User: The site I'm looking at includes a leucine at the very tip of the target chain. The target is large ribosomal subunit protein eL20 from Nanoarchaeota, possibly just one domain of it, and the binder is a nanobody.

Target: MEVKIYRVTGRINKVKIVHASKRKEGVITKRKIIYNFSKEVLGLNEKEVKERILSLFGSVYKVKRNNISIQEIKEIKNEDVTDQKLRKFLEMLKNGQL

Starting nanobody: QVQLQESGGGLVQAGGSLRLSCAVSGITASSYNMYWYRQAPGKQRELVAIILPFGLKLYADSAKGRFTISRDNTKNTVYLQMDNLKPEDTAVYYCNARRLGLSYWGQGTQVTVSS

Predicted structure:
């Protein structure tokens, strides 16, 4: 099996408590905020990558899966990587530094 | 005692193909970053290809589209398939196993591409 680099794009619906009025009035205003995301990850196939991204957002950002919308999963070439941490990792490999 | 043993080199006409093998003993190849390098007479050694433990493959520009690195974990062996060979591919090819702070080299195998 060959590991590939994927770019996953999508949206996250997140509820944020906004103090549009004073809390002493007993009113709490909730607002939906839509975050667009783009993540570059290593994986074997789109199914594995999709599950990994959903689990990441669930465990780290505490976002339920029905609030995560995957728009695209695309295999990308090494030179198309924009994530700085992943770029540095790939460069270190090419230079024999790992 | 770690050993990397390259084989499969030889004389081949331009346009031809060769498959190099790097038989690994004393370590598990799938636990190391596995490299192919080559060195032509009078030149510095240069990277050809890398395969990582999890299977990501990287190639030098000179190798892209013509060379394929692979690993057979049951044989603890790394391969370099070289297609559409050119005279400028003539070199000694070396297998290298690397993991932070560790580096093991093979003895090399000669590849000669005639026109």
């Amino acid at each position: 099996m060959e590991v590939k680099i994927y770019r996953v794009t999508g949206r996250i619906n997140k509820v944020k408590i906004v103090h549009a009025s004073k809390r002493k009035e007993g009113v709490i205003t909730k607002r939906k905020i839509i975050y667009n995301f783009s993540k570059e990850v290593l994986g074997l196939n789109e199914k594995e990558v999709k599950e990994r991204i959903l689990s990441l957002f669930g465990s780290v950002y505490k976002v339920k899966r029905n609030n995560i919308s995957i728009q695209e999963i695309k295999e990308i070439k090494n030179e198309d990587v924009t994530d700085q941490k992943l770029r540095k990792f790939l460069e270190m490999l090419k230079n024999g530094q790992l | 005692q770690v050993q990397l043993q390259e084989s499969g080199g030889g004389l081949v006409q331009a346009g031809g193909s060769l498959r190099l093998s790097c038989a690994v003993s004393g370590i598990t190849a799938s636990s190391y970053n596995m490299y192919w390098y080559r060195q032509a007479p009078g030149k510095q050694r240069e990277l050809v290809a890398i395969i990582l433990p999890f299977g990501l493959k990287l190639y030098a520009d000179s190798a892209k589209g013509r060379f394929t690195i692979s690993r057979d974990n049951t044989k603890n062996t790394v391969y370099l398939q070289m297609d559409n060979l050119k005279p400028e591919d003539t070199a000694v090819y070396y297998c290298n196993a690397r993991r932070l702070g560790l580096s093991y080299w093979g003895q090399g195998t000669q590849v000669t591409v005639s026109s």

What kind of site is this?

Model: That leucine, the target's Leu98, ends a short tail following the helix that carries Phe89, Leu93 and Lys94. The site also takes in Glu2, Val3, Ile5, Leu42, Asn78 and Glu79. Every structure and outcome here comes from computation, and no binding has been measured. Numbering runs sequentially along each chain, with no antibody scheme applied.

User: What does Arg98→Pro do in the nanobody's CDR3?

Model: This mutant is about level with the starting design by the score, so the start remains the running best. Proline removes a positive charge and restricts the backbone, but neither design has a reliably predicted pose, so there are no contacts to compare.

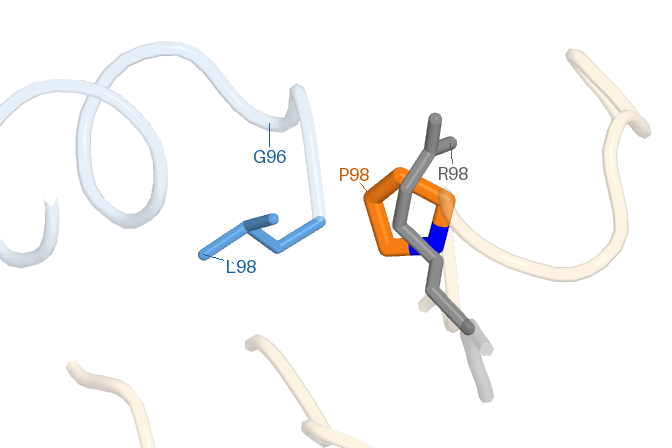
Binder Arg98→Pro near target Gly96 and Leu98, with the old side chain gray, the new one orange and target residues blue. Here and below, any dashes link polar atoms that lie close in one sampled model; the text goes by what most predictions agree on, which may be fewer bonds.

User: And Lys57→Gly, in CDR2?

Model: By the score it is inferior to the start, and it is dropped. Glycine gives up a long, charged side chain and loosens the backbone. Either could matter, but the placement is uncertain before and after, so contacts cannot explain the loss.

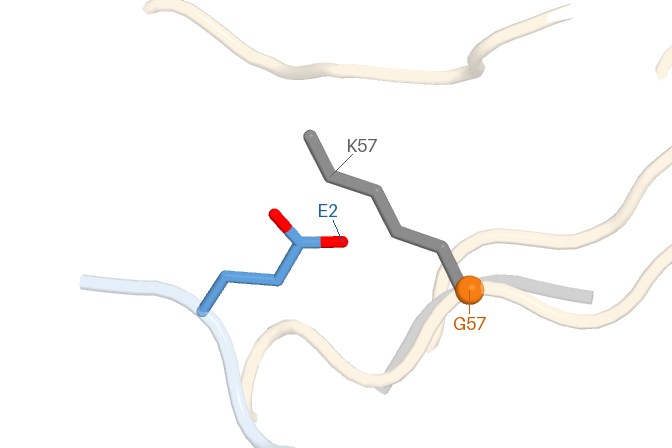
Binder Lys57→Gly, shown with target Glu2.

User: What about its neighbour, Leu58→Pro?

Model: That mutant is also inferior, and the start stays. Again neither pose can be trusted. Proline lacks the backbone NH and fits poorly in many strand positions, so it may disturb the edge of CDR2, though that is an inference from general chemistry.

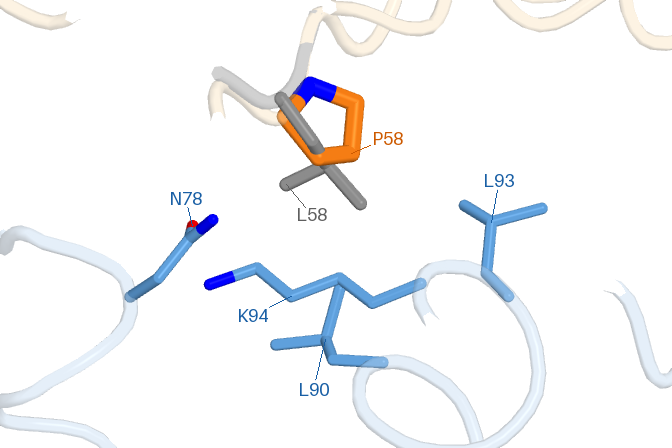
Binder Leu58→Pro, shown with target Asn78, Leu90, Leu93 and Lys94.

User: How does Leu52→Ala fare, also in CDR2?

Model: It is superior by the score and becomes the running best. The nanobody now has a credible pose, although Ala52 itself makes no consistent contact with the target. The likely reading is that leucine's bulk gets in the way, and trimming it to a methyl group lets the surrounding residues settle against the target.

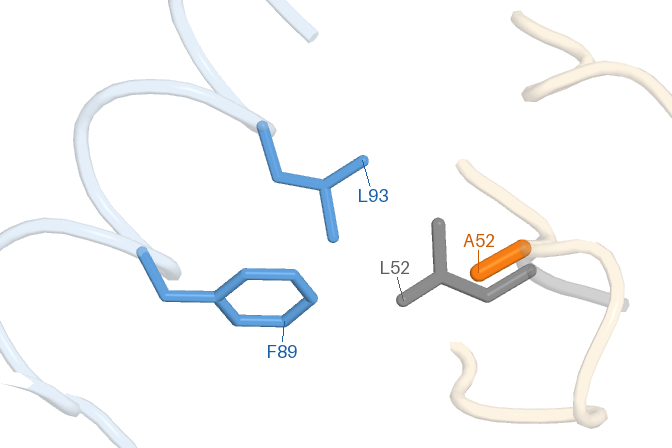
Binder Leu52→Ala, shown with target Phe89 and Leu93.

User: What happens with Arg98→Pro on this new background?

Model: The score is essentially unchanged, and the edit is not kept. Arginine and proline both rest against the target's Gly96. Elsewhere, the binder's Asn33 gains a hydrogen bond to the backbone of target Leu98, and binder Arg99 comes to lie against that leucine, while binder Leu100 loses its backbone hydrogen bond to it. These shifts may offset each other, and the charge at binder position 98 seems dispensable.

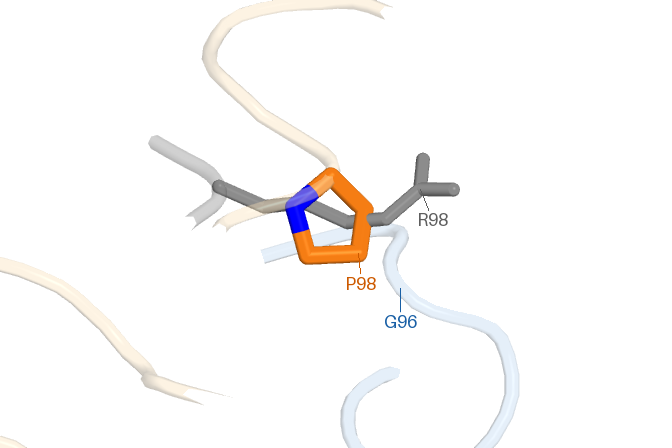
Binder Arg98→Pro beside target Gly96, with the old binder laid onto the new pose.

User: What about Asn33→Asp + Tyr35→Arg, in CDR1?

Model: The pair is far inferior by the score and is discarded. In the running best, both binder residues lean on target Leu93, and Tyr35 also covers Gly96 and hydrogen-bonds to the backbone of Leu93. The mutant has no dependable pose. Two charges beside a hydrophobic side chain could be costly to bury, but this mutant cannot divide the blame between them.

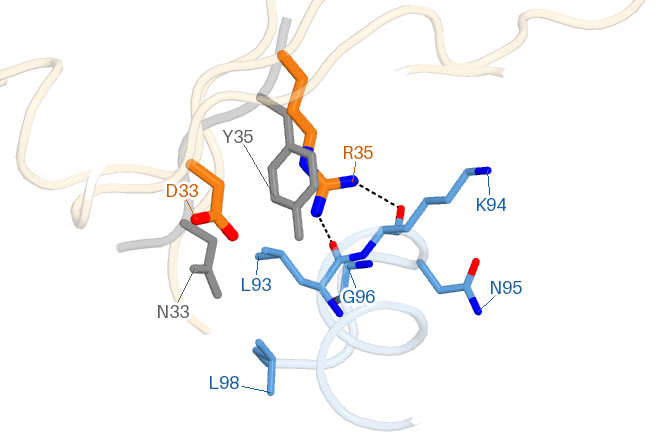
Binder Asn33→Asp + Tyr35→Arg, shown with target Leu93, Lys94, Asn95, Gly96 and Leu98.

User: And Asn33→Asp alone?

Model: It too is far inferior, so the running best stands. Asparagine sits against target Leu93, whereas with aspartate the pose becomes uncertain. The two are nearly the same shape, which suggests that the negative charge, or the loss of the amide's hydrogen-bond donor, is the trouble. Since this edit is enough to do the damage, the effect of Tyr35→Arg remains unknown.

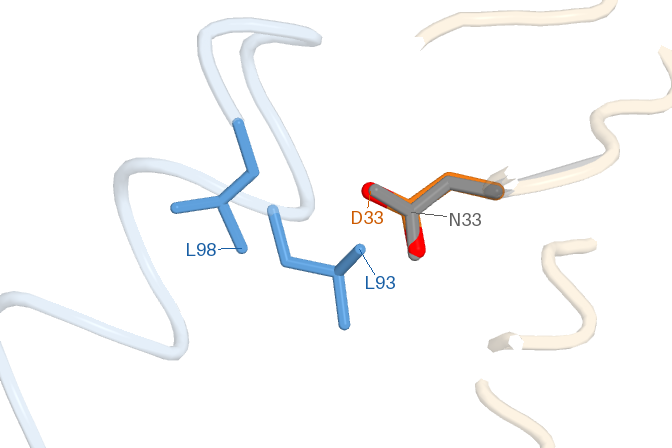
Binder Asn33→Asp near target Leu93 and Leu98, with the mutant laid onto the earlier design's pose.

User: How does Asn33→Met compare?

Model: By the score, methionine is far inferior to asparagine as well, and it is not kept. A hydrophobic side chain might seem a natural partner for target Leu93, yet the well-defined pose disappears. Charge therefore cannot be the whole story. Taken together, the two replacements suggest that this spot needs a compact, neutral group able to donate a hydrogen bond.

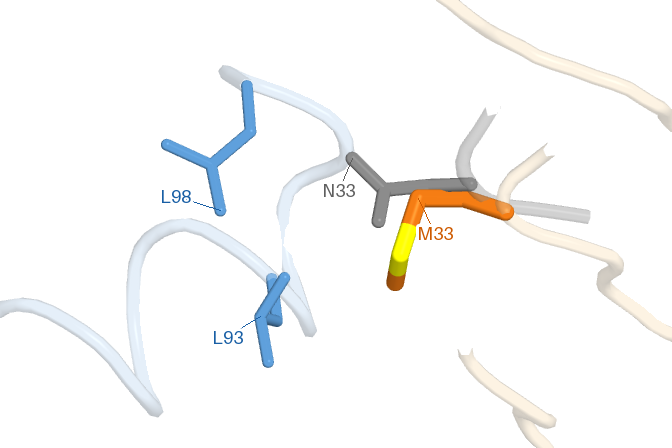
Binder Asn33→Met, shown with target Leu93 and Leu98.

User: What comes of Ile50→Tyr + Gly55→Ala, in CDR2?

Model: This mutant is far inferior to the running best, and both edits are dropped. Binder Ile50 lies against target Leu93 and Lys94, and Gly55 just grazes Glu2 and Val3. After the edits, no pose is predicted with confidence. Tyrosine may be too large for the space by the helix, or alanine may strain a turn that relies on glycine. Neither edit is tested alone.

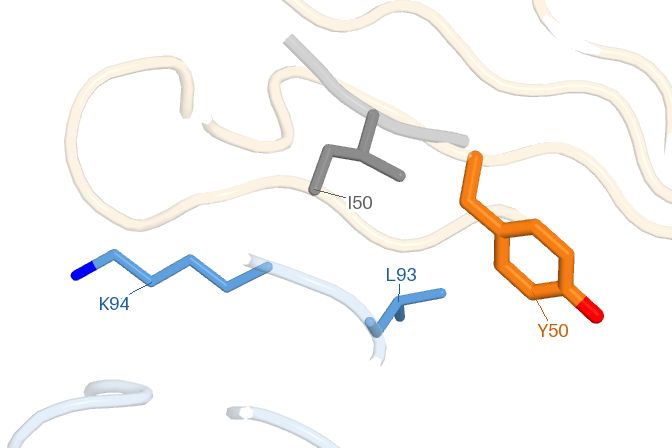
The binder's Ile50→Tyr edit, shown with target Leu93 and Lys94.

User: And Phe54→His, in the same loop?

Model: The score rates it about equal, so nothing is carried forward. Phenylalanine nestles against target Val3, Leu42 and Phe89, while the more polar histidine only brushes them, and binder Leu56 loses its contact with Val3. That so much packing can go at no clear cost suggests that the phenyl ring contributes little overall.

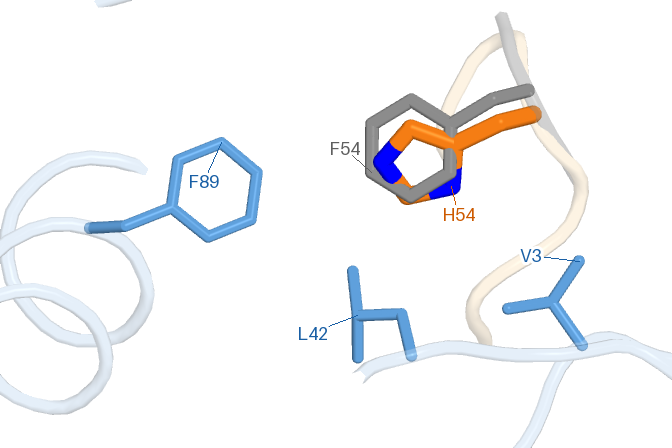
Binder Phe54→His, shown with target Val3, Leu42 and Phe89.

User: What does Lys57→Asn do?

Model: It roughly ties by the score and is left out. Lysine and asparagine both lie against target Glu2, although in the mutant binder Phe54 slips away from Val3 and Leu42. A positive charge looks well matched to that glutamate, but it does not appear essential. The earlier loss with glycine may reflect having no side chain at all, though it arose on a different background.

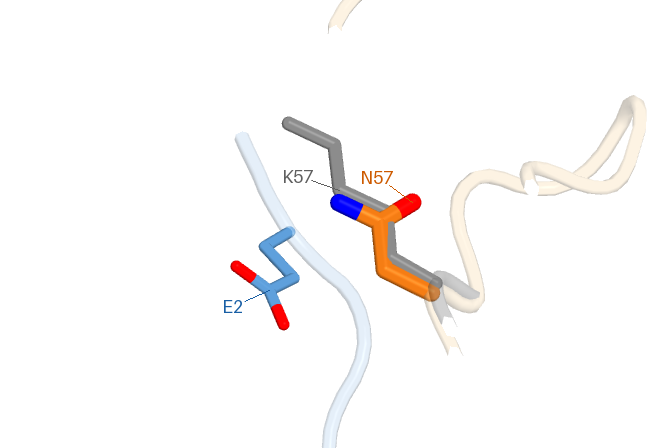
Binder Lys57→Asn, shown with target Glu2.

User: What about Phe54→Val?

Model: Valine is superior by the score, and this mutant takes over as the running best. It makes only light contact with target Val3 and Leu42, and no longer reaches Phe89. Meanwhile binder Ala52 now meets Leu93, and binder Leu56 trades Val3 for Leu42. Plausibly a small, nonpolar side chain lets CDR2 seat better. Histidine also loosens the contacts here, but it is still a ring and is polar, which may be why it brings no gain.

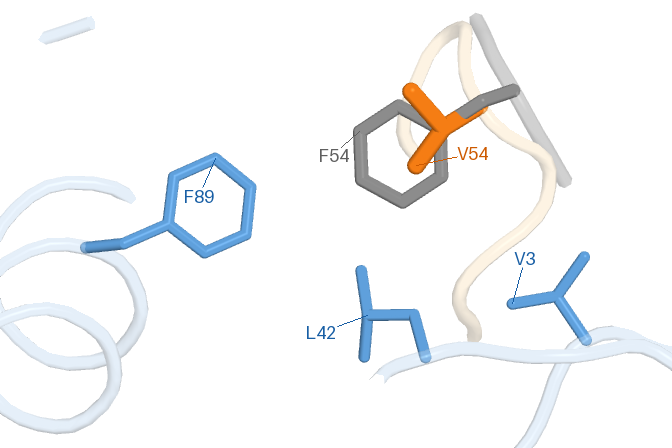
Binder Phe54→Val, shown with target Val3, Leu42 and Phe89.

User: How about Pro53→Arg + Leu100→Gly, in CDR2 and CDR3?

Model: Together they are superior by the score, and both enter the running best. Neither proline nor arginine at binder position 53 holds a lasting contact with the target. Gly100 keeps the backbone-to-backbone hydrogen bond that Leu100 makes with target Leu98, and binder Leu56 regains Val3. Added loop flexibility might help, but the contacts explain little, and neither edit can be credited separately.

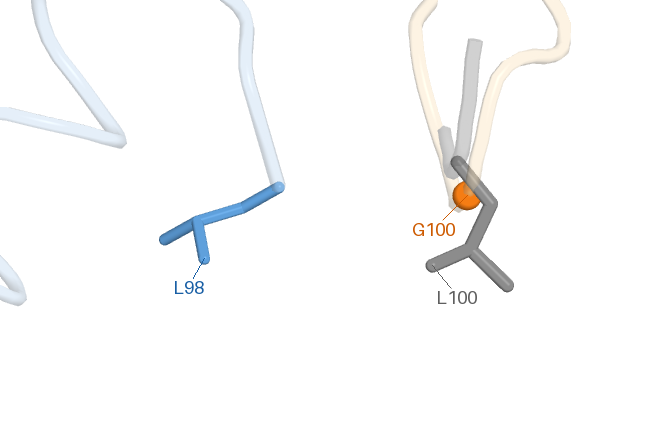
The binder's Leu100→Gly edit, shown with target Leu98.

User: What happens with Ala52→Leu, restoring the original residue?

Model: The reversal is far inferior by the score, so alanine stays. Ala52 now sits directly against target Leu93, and with leucine the pose is again unreliable. The same preference thus appears on two backgrounds, supporting the inference that there is room here only for a small side chain.

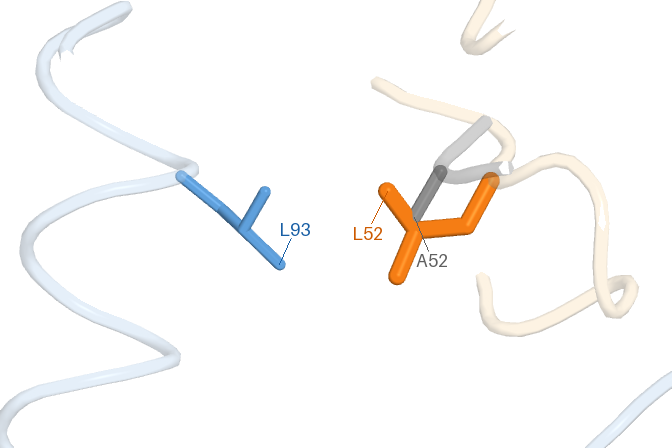
Binder Ala52→Leu, shown with target Leu93.

User: And Gly100→Trp?

Model: The score scarcely moves, and glycine is retained. Tryptophan preserves the backbone hydrogen bond with target Leu98 and adds side-chain contact with it, to no clear benefit. Leucine, glycine and tryptophan can all make this bond, as expected for an interaction that uses only main-chain atoms.

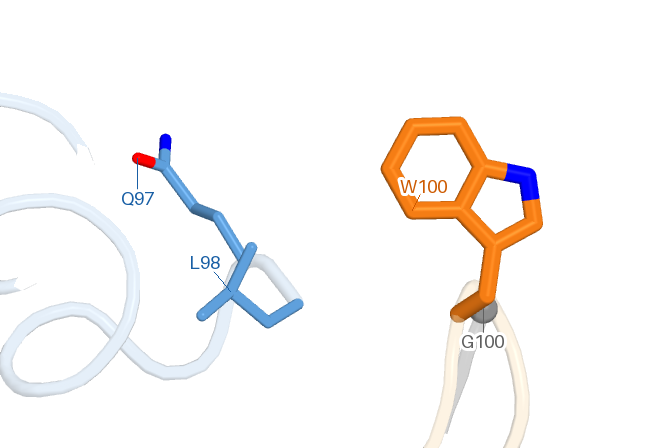
Binder Gly100→Trp, shown with target Gln97 and Leu98.

User: What does Ser31→Leu + Gly101→Leu do, in CDR1 and CDR3?

Model: It is on a par with the running best by the score and is not adopted. Neither binder position engages the target consistently, before or after, so the added hydrophobic surface apparently finds no partner.

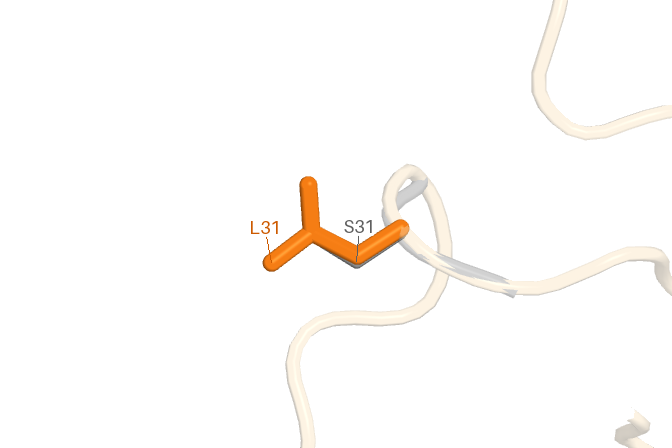
The binder's Ser31→Leu edit, with no target residue close enough to be drawn.

User: Which design comes out best overall?

Model: The one carrying Leu52→Ala + Pro53→Arg + Phe54→Val + Leu100→Gly. It is far superior to the start by the score, and its interface is predicted with confidence.

Final nanobody: QVQLQESGGGLVQAGGSLRLSCAVSGITASSYNMYWYRQAPGKQRELVAIIARVGLKLYADSAKGRFTISRDNTKNTVYLQMDNLKPEDTAVYYCNARRGGLSYWGQGTQVTVSS

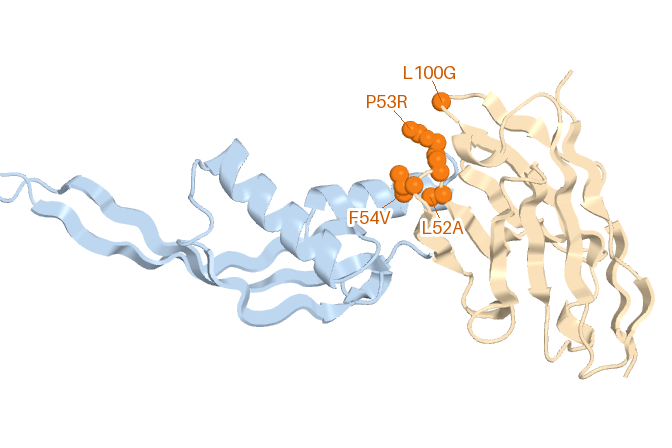
The whole final complex, with the target pale blue, the binder pale orange and the side chains that differ from the start as orange spheres.

User: So what does this target want from a binder?

Model: The predictions favor a close fit around target Leu93, which is surrounded by the binder's Asn33, Tyr35, Ile50, Ala52 and Leu58. The clearest preferences are a small residue at 52 and a neutral amide at 33. Tyr35, Ile50 and Leu58 supply aromatic and aliphatic packing, though their individual roles are less well tested.

The target's helix end and tail offer backbone hydrogen bonds, from Leu93 to binder Tyr35, and from Leu98 to binder Asn33 and Gly100. Side chains at binder positions 98 and 100 seem fairly free to vary. The hydrophobic patch of target Val3, Ile5 and Leu42 is covered by binder Leu56, with valine favored over a ring at nearby position 54.

At the rim, binder Lys57 and Lys64 form modelled salt bridges with target Glu2 and Glu79, respectively, although asparagine serves about as well at 57. The framework's Asp61 lies near Glu79, a possible repulsion that no mutant tests.

The predictions argue against leucine at 52, aspartate or methionine at 33, and Ile50→Tyr combined with Gly55→Ala. On weaker evidence, they also disfavor glycine at 57 and proline at 58. Extra hydrophobic bulk at 31, 100 or 101 brings no predicted gain.